# Designing a minibinder against a lipocalin-like protein

The target is a lipocalin-like domain-containing protein from Caldilineaceae.

Target sequence: MQIQPIVGAWHVAIKIEGNAKGFDAIYTFYADGNFLDVNSLREANPGVWSETEDTYIATFWGFGFDMQGQTNAKAKVRLAIKMEDADHFTANGRTDVYDLAGRLIEHEFSGPVTLEGVRAKVESPLLDATS

Starting binder sequence: SEIDELREMYLSIVKNGSDAEAEVLVKTMERVAAENGGSSLAGLSNKDVIVFKAIWNELALYLKKKGNDELLAELREIL

Co-folded model of the target and the binder:
Amino acid sequence: MQIQPIVGAWHVAIKIEGNAKGFDAIYTFYADGNFLDVNSLREANPGVWSETEDTYIATFWGFGFDMQGQTNAKAKVRLAIKMEDADHFTANGRTDVYDLAGRLIEHEFSGPVTLEGVRAKVESPLLDATS
Amino acid sequence: SEIDELREMYLSIVKNGSDAEAEVLVKTMERVAAENGGSSLAGLSNKDVIVFKAIWNELALYLKKKGNDELLAELREIL
């Protein structure tokens, strides 16, 4: 299996249409086609990704909750991702939210989404190793 | 708990249809967020963040249905 350029971890800034606030995430694209979103809204959303002709696509899912903290919804995010260079991507897509019976429902975070990613890189914790 | 109070305030708004109560709830949610790490809600437990976000979403949908665009815009600035 060829290692795809998208593989790795990324710092992501997310913008949802209609909301002035954005939020941040860390995306990991695994070489085996699995995907993980961990974000600043304290969500962890697994999914999958694939290469298309000249882009990447990703689909991932998360659960939503009612005011008693009980699961009542499932969100699906679909992205079209373009590598701008080895360390930057842009993406656009949409979030759709469903109740647990699979019916599409209204949610404030649903709709068009755009995002930008910057590759996360290993950083040394040591500035000076002398005692 | 503060989160239980927010839930009760929302249920009262829906029952009474009160724009004044809706404004109080938005202001209270602004204060709770500001006191607990801002938009990240870092000062709240995971359980409390879950419920806060649920209340936020339901209130946003309520305000859209009522046509209260000014208060909706204020609510959207919290998260």

All structures and outcomes here are computed, with each verdict resting on the score of a predicted interface rather than on an experiment.

## The binder's helices and C-terminus

Round 1 applies L11K/E77Y to the starting design, the first reference, and computed binding stays about level. In helix 1, binder Leu11 only grazes target Met67, and Lys11 finds no steady partner. In helix 4, binder Glu77 brushes target Ala20 and Lys21, while Tyr77 brushes only Lys21. Both positions lie at the fringe of the interface, which probably explains why they tolerate a change of charge. Neither swap is kept.

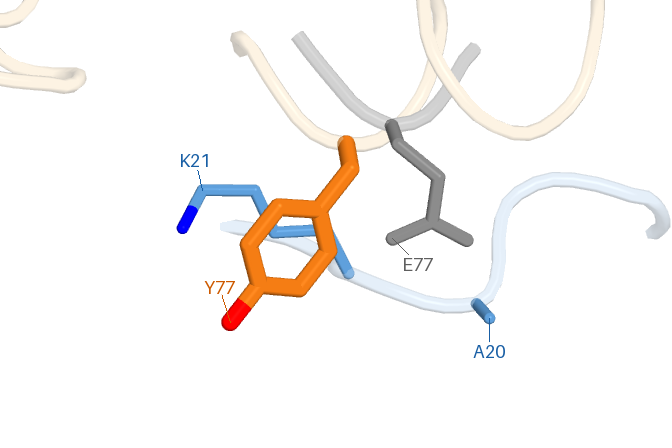
The E77Y swap near target Ala20 and Lys21, with the old side chain in gray, the new one in orange and target residues in blue. Dashes in these pictures mark polar contacts in a single prediction; the text goes by what most predictions agree on, which may be fewer bonds.

Round 2 tries V49A/W56F, and the result is superior by the score. Both swaps shrink a side chain in helix 3 without changing its partners: Ala49 still rests against target Arg42, and Phe56 against target Glu108 and Phe109. Elsewhere, binder Leu61 gains contact with target His107, while binder Ala42 loses a backbone hydrogen bond to Arg42 and binder Lys64 loses a salt bridge to Glu108. Smaller side chains may let the helix settle better, but neither swap can be credited alone. This design becomes the reference.

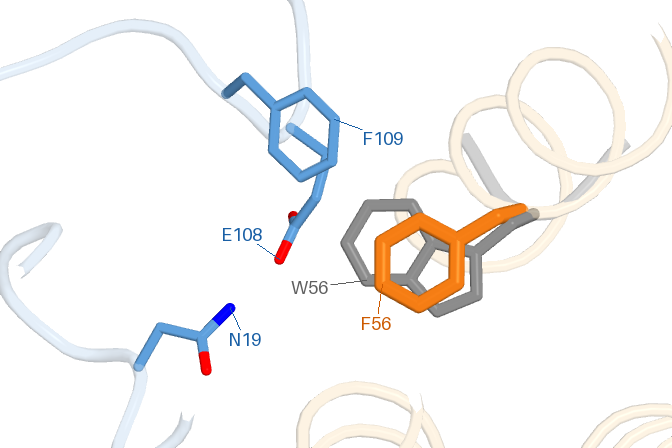
The W56F swap with target Asn19, Glu108 and Phe109.

Round 3 introduces Y10F/L79F, and computed binding goes up. Binder position 10 loses its hydroxyl but stays against target Met67. At the binder's C-terminus, Leu79 only skims target Lys21, Gly22 and Phe109, whereas Phe79 nestles against target Leu41 and Phe109, and its backbone hydrogen-bonds to those of Lys21 and Gly22. The ring plausibly holds the chain end where the backbones can pair, although Y10F may also contribute. Both swaps are carried forward.

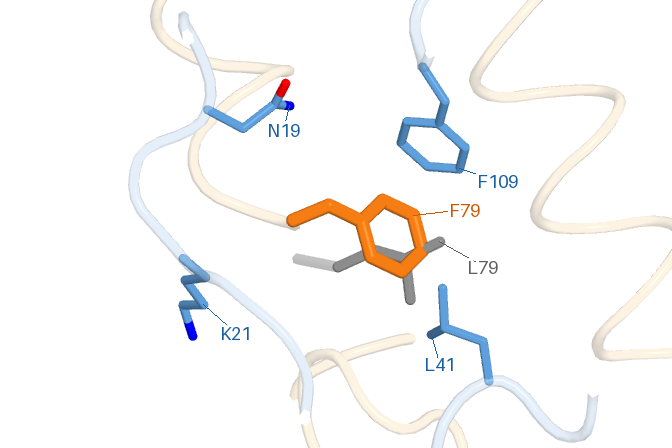
The L79F swap among target Asn19, Lys21, Leu41 and Phe109.

Round 4, R7K/N57H, is predicted to be very harmful. Binder Lys7 still touches target Met67, and binder His57 still touches target His107. However, the hydrogen bonds from Arg7 to the backbone of Met67 and from Asn57 to the backbone of target Glu108 disappear, and binder Glu58 also leaves Met67. Bonds to a backbone demand precise reach and direction, so even these similar side chains may be poor substitutes. The reference stands.

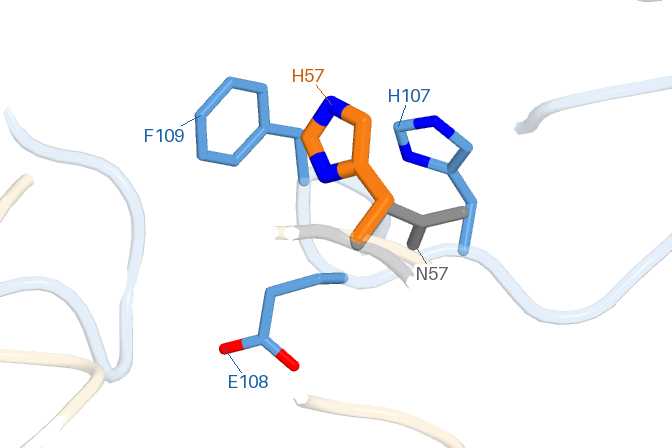
The N57H swap beside target His107, Glu108 and Phe109.

## Around target Arg42 and the flanking loops

Round 5 makes the single swap N46R in helix 3, which is predicted to be helpful. The local contacts do not explain why: Asn46 hydrogen-bonds to target Arg42, whereas Arg46 hardly reaches it and carries the same charge. Farther away, binder Lys53 trades a hydrogen bond to the backbone of target Leu41 for packing against that residue, and binder Phe79 gains contact with target Phe23. The benefit may therefore come from a small shift in how the binder sits. Arg46 joins the reference.

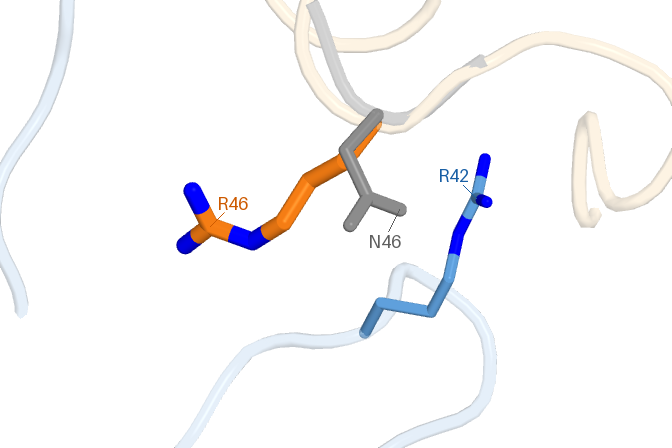
The N46R swap next to target Arg42.

Round 6 tests I78L/F79T, and computed binding goes down. Binder position 78 gives up a faint contact with target Lys21. Thr79 still meets target Phe109 and adds a hydrogen bond to target Asn19, but it loses Phe23 and the backbone pairing with Lys21 and Gly22. A small polar residue seems unable to replace the ring, though I78L could share the blame. Both swaps are dropped.

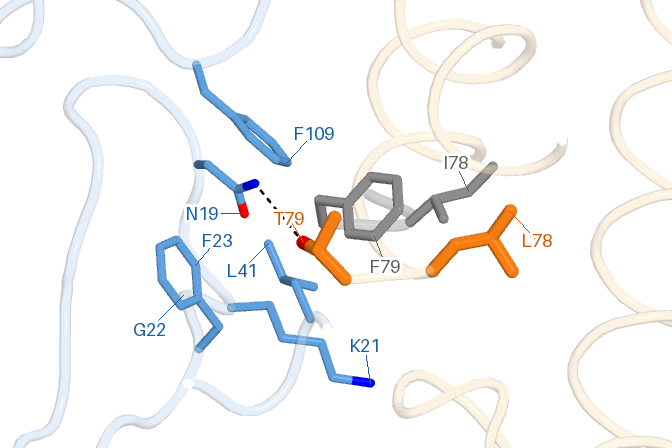
The F79T and I78L swaps with target Asn19, Lys21, Gly22, Phe23, Leu41 and Phe109.

Round 7, S39G/A54Q, is inferior by the score. Binder Ser39, in a loop, lies against target Lys21, while Gly39 has only glancing contact with target Phe23 and Leu41. In helix 3, Gln54 keeps alanine's contacts with target Asp66 and Met67 and also reaches Phe65, so an added contact does not guarantee a gain. Glycine may loosen the loop, or glutamine may crowd a close fit. The reference is unchanged.

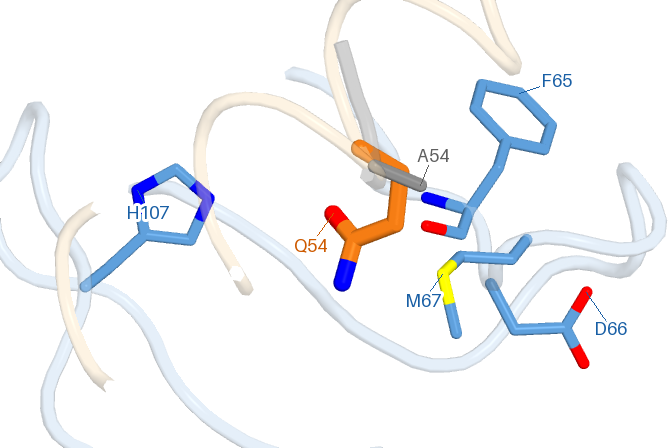
The A54Q swap with target Phe65, Asp66, Met67 and His107.

Round 8 brings S40T/R46Y and comes out about even by the score. The binder's Ser40 rests against the target's Ser40, whereas Thr40 only brushes that residue and target Leu41 and Arg42. Binder Tyr46 lies more fully against Arg42 than arginine does, but the packing that Lys53 and Phe79 acquire in round 5 is lost. Gains and losses may cancel, and the swaps are not adopted.

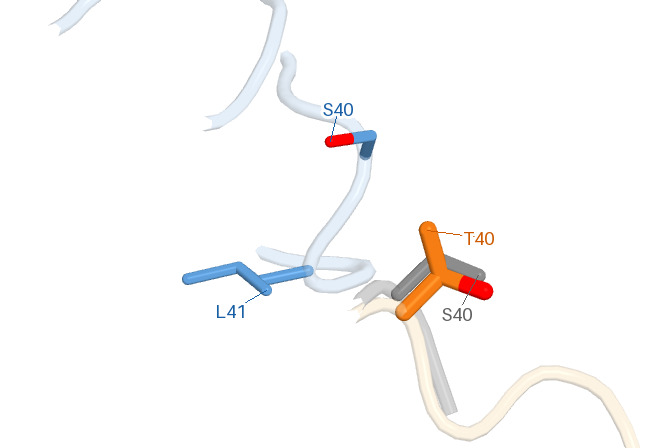
The binder's S40T swap beside target Ser40 and Leu41.

## Helices 3 and 4 against the target's loops

Round 9 makes A49M/R76M, and computed binding goes down sharply. Binder position 49 exchanges a light touch on target Arg42 for packing against target Leu41. In helix 4, Arg76 forms a salt bridge with target Glu108 and a backbone-to-backbone hydrogen bond with target Ala20. Met76 lies against target Asn19 and Glu108 but makes neither bond. Losing the charge pair is a likely cause, although extra bulk at 49 may add to the cost. The reference keeps Ala49 and Arg76.

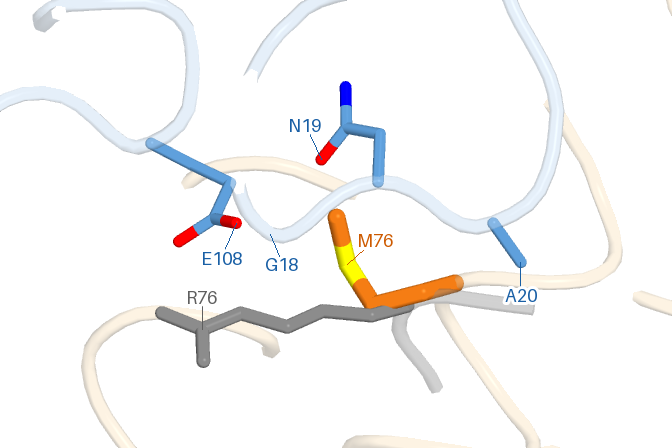
The R76M swap among target Gly18, Asn19, Ala20 and Glu108.

Round 10, A54Y/I55W, is far inferior by the score. The new rings in helix 3 keep the old target partners, Asp66 and Met67 for position 54 and Met67 for position 55. Around them, however, binder Arg7 loses its hydrogen bond to the Met67 backbone, and binder Phe10 and Glu58 lose their packing against Met67. The rings probably overfill the space where helices 1 and 3 cradle this methionine. New hydrogen bonds to target Leu41 and Arg42 do not compensate, and the swaps are discarded.

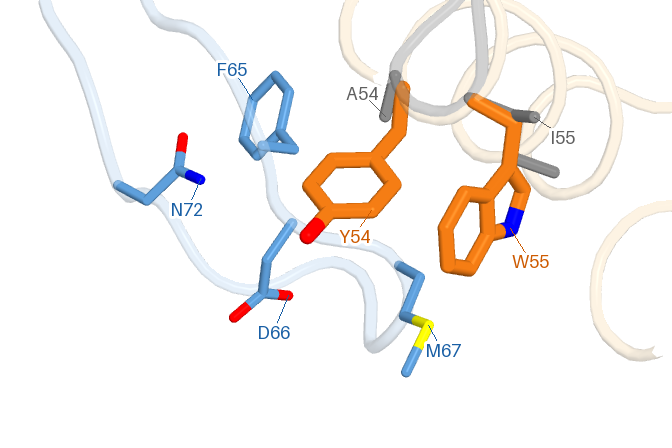
The A54Y and I55W swaps with target Phe65, Asp66, Met67 and Asn72.

## The binder's central loop and chain end

Round 11 tests S45A alone, and it is predicted to be harmless, with no clear gain. Serine and alanine at this binder loop position both make only marginal contact with target Arg42, so the hydroxyl appears dispensable. Binder Arg46 picks up a hydrogen bond to the Arg42 backbone without evident benefit. The reference retains Ser45.

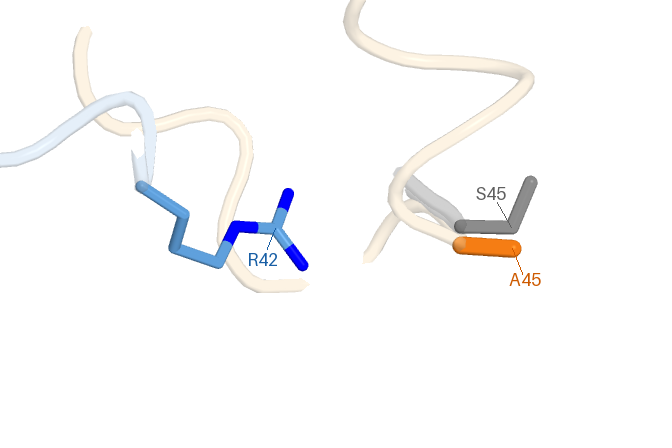
The S45A swap near target Arg42.

Round 12 combines A42V/F79L, and computed binding goes down. Binder position 42 stays at the edge of target Arg42 with either side chain. Leu79 loses the packing against target Phe23 and Phe109 and merely grazes Lys21 and Gly22 instead of pairing with their backbones. Together with rounds 3 and 6, this suggests that the site favors an aromatic ring, although each comparison includes a second swap. Phe79 and Ala42 stay.

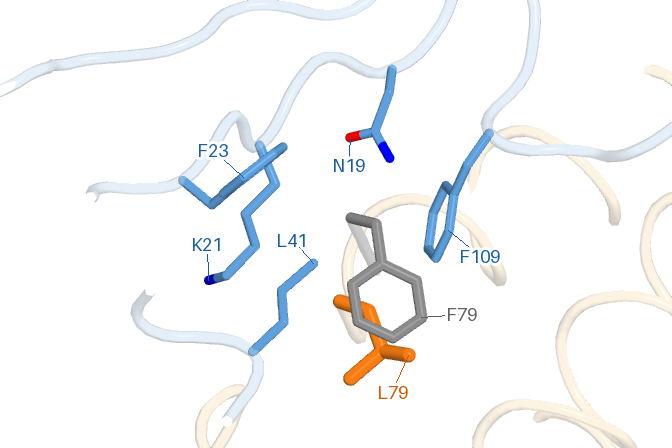
The F79L swap with target Asn19, Lys21, Phe23, Leu41 and Phe109.

## Target Glu106 and Glu108

Round 13, L61I/R76M, is predicted to be strongly harmful. Binder Ile61 contacts target Glu106 as leucine does, while Met76 again forfeits the salt bridge to Glu108 and the backbone bond to Ala20. The losses also spread: binder Phe56 leaves Glu108, Lys64 loses its salt bridge to Glu106, and Phe79 loses its backbone bond to target Gly22. R76M is common to this round and round 9, which points to it without isolating it. Neither swap is retained.

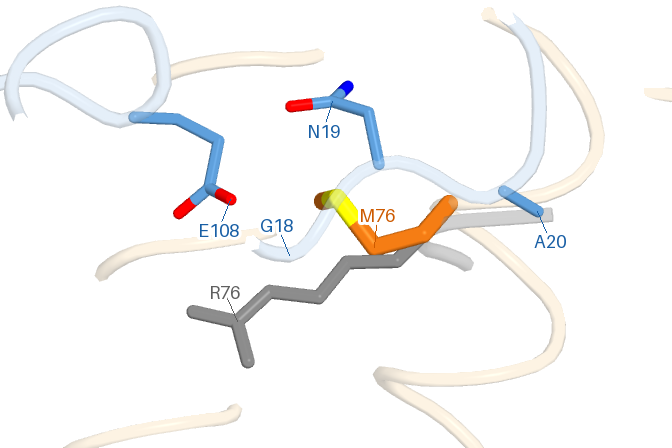
The R76M swap beside target Gly18, Asn19, Ala20 and Glu108.

Round 14 makes R76T by itself, and the design is inferior by the score. Short, uncharged Thr76 only skims target Gly18, Asn19, Ala20 and Glu108, making neither of arginine's bonds, and the bridge from binder Lys64 to target Glu106 is lost again. This single swap shows that position 76 matters in its own right, probably because the acidic loop suits a long, positive side chain. Arg76 remains in the reference.

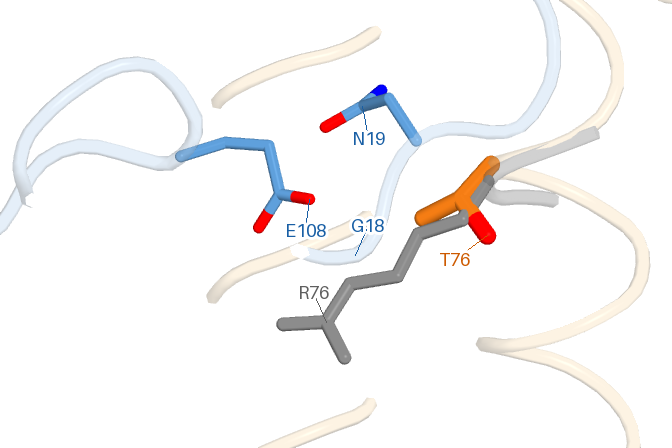
The R76T swap with target Gly18, Asn19 and Glu108.

## Around target Met67 and His107

Round 15 introduces A54E/N57L, and computed binding goes down steeply. The binder can no longer be placed reliably on the target, so the new contacts are unknown. In the reference, binder Ala54 sits against target Asp66 and Met67, where glutamate could bring both crowding and charge repulsion. Leucine's side chain also cannot make the hydrogen bond that binder Asn57 forms with the backbone of target Glu108. Either swap could be responsible, and both are rejected.

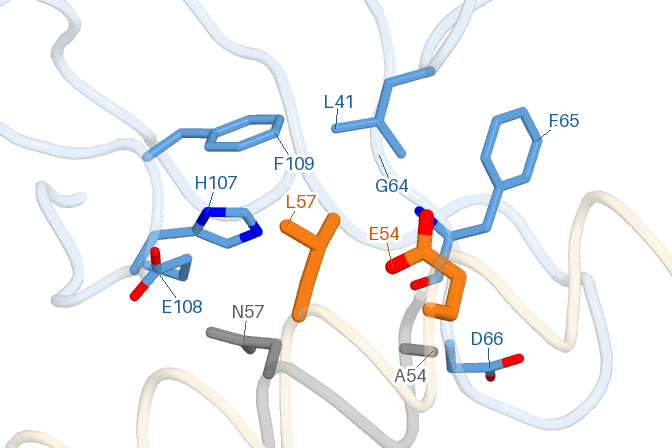
The A54E and N57L swaps with target residues including Phe65, Asp66, His107, Glu108 and Phe109.

Round 16 tries F10H, and computed binding is essentially unchanged. In helix 1, His10 lies against target Met67 just as phenylalanine does, and binder Arg46 gains a hydrogen bond to the backbone of target Arg42. Tyrosine, phenylalanine and histidine all make the Met67 contact, suggesting that the position accepts rings of differing polarity. The reference keeps Phe10.

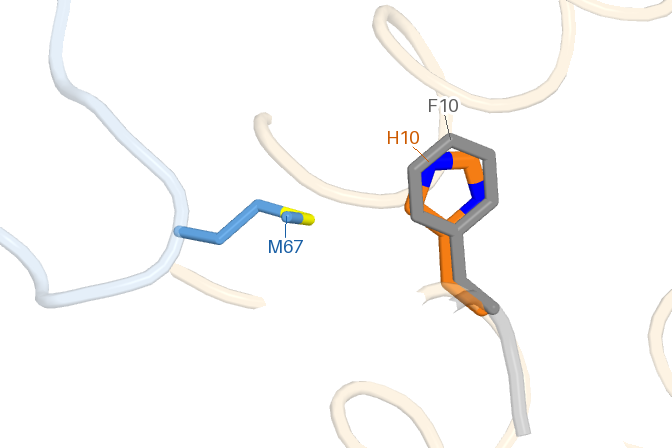
The F10H swap against target Met67.

## The whole interface

The best design is the reference established in round 5. It carries Y10F/N46R/V49A/W56F/L79F and is far superior to the starting design by the score, with a confidently predicted interface.

Final binder sequence: SEIDELREMFLSIVKNGSDAEAEVLVKTMERVAAENGGSSLAGLSRKDAIVFKAIFNELALYLKKKGNDELLAELREIF

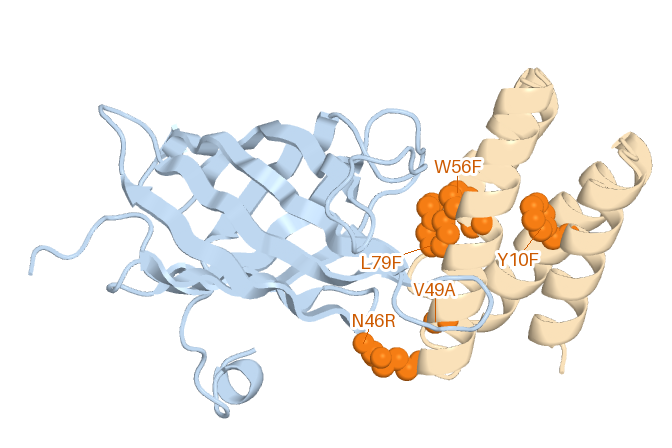
The final complex, with the target in pale blue, the binder in pale orange and side chains that differ from the start as orange spheres.

The predictions favor a binder that holds several target loops at once. Target Met67 is cradled by binder Arg7, Phe10, Val51, Ala54, Ile55 and Glu58. This site appears to want arginine at 7 to reach the target backbone, a small residue at 54 and moderate bulk at 55, while more than one kind of ring serves at 10.

Along target Glu106 to Phe109, the favored design pairs the acids with binder Lys64 and Arg76, bonds to the backbone through Asn57 and packs with Phe56, Ala60 and Leu61. Of these, Arg76 has the most direct support. At the chain end, the predictions favor an aromatic Phe79 against target Phe23 and Phe109, with its backbone paired to Lys21 and Gly22.

Target Arg42 is held by the backbone of binder Leu41 and Leu44, and target Glu43 by the positive charge of binder Lys53. Nearby binder positions are more permissive: arginine is preferred to asparagine at 46, tyrosine there appears tolerated, and either serine or alanine suits 45.

The changes to avoid, according to the predictions, are removing the charge at 76, replacing the ring at 79, giving up the hydrogen bonds from 7 and 57, and adding bulk at 54 and 55 or negative charge at 54. Only the first of these rests on an isolated swap, and the others are inferred from pairs.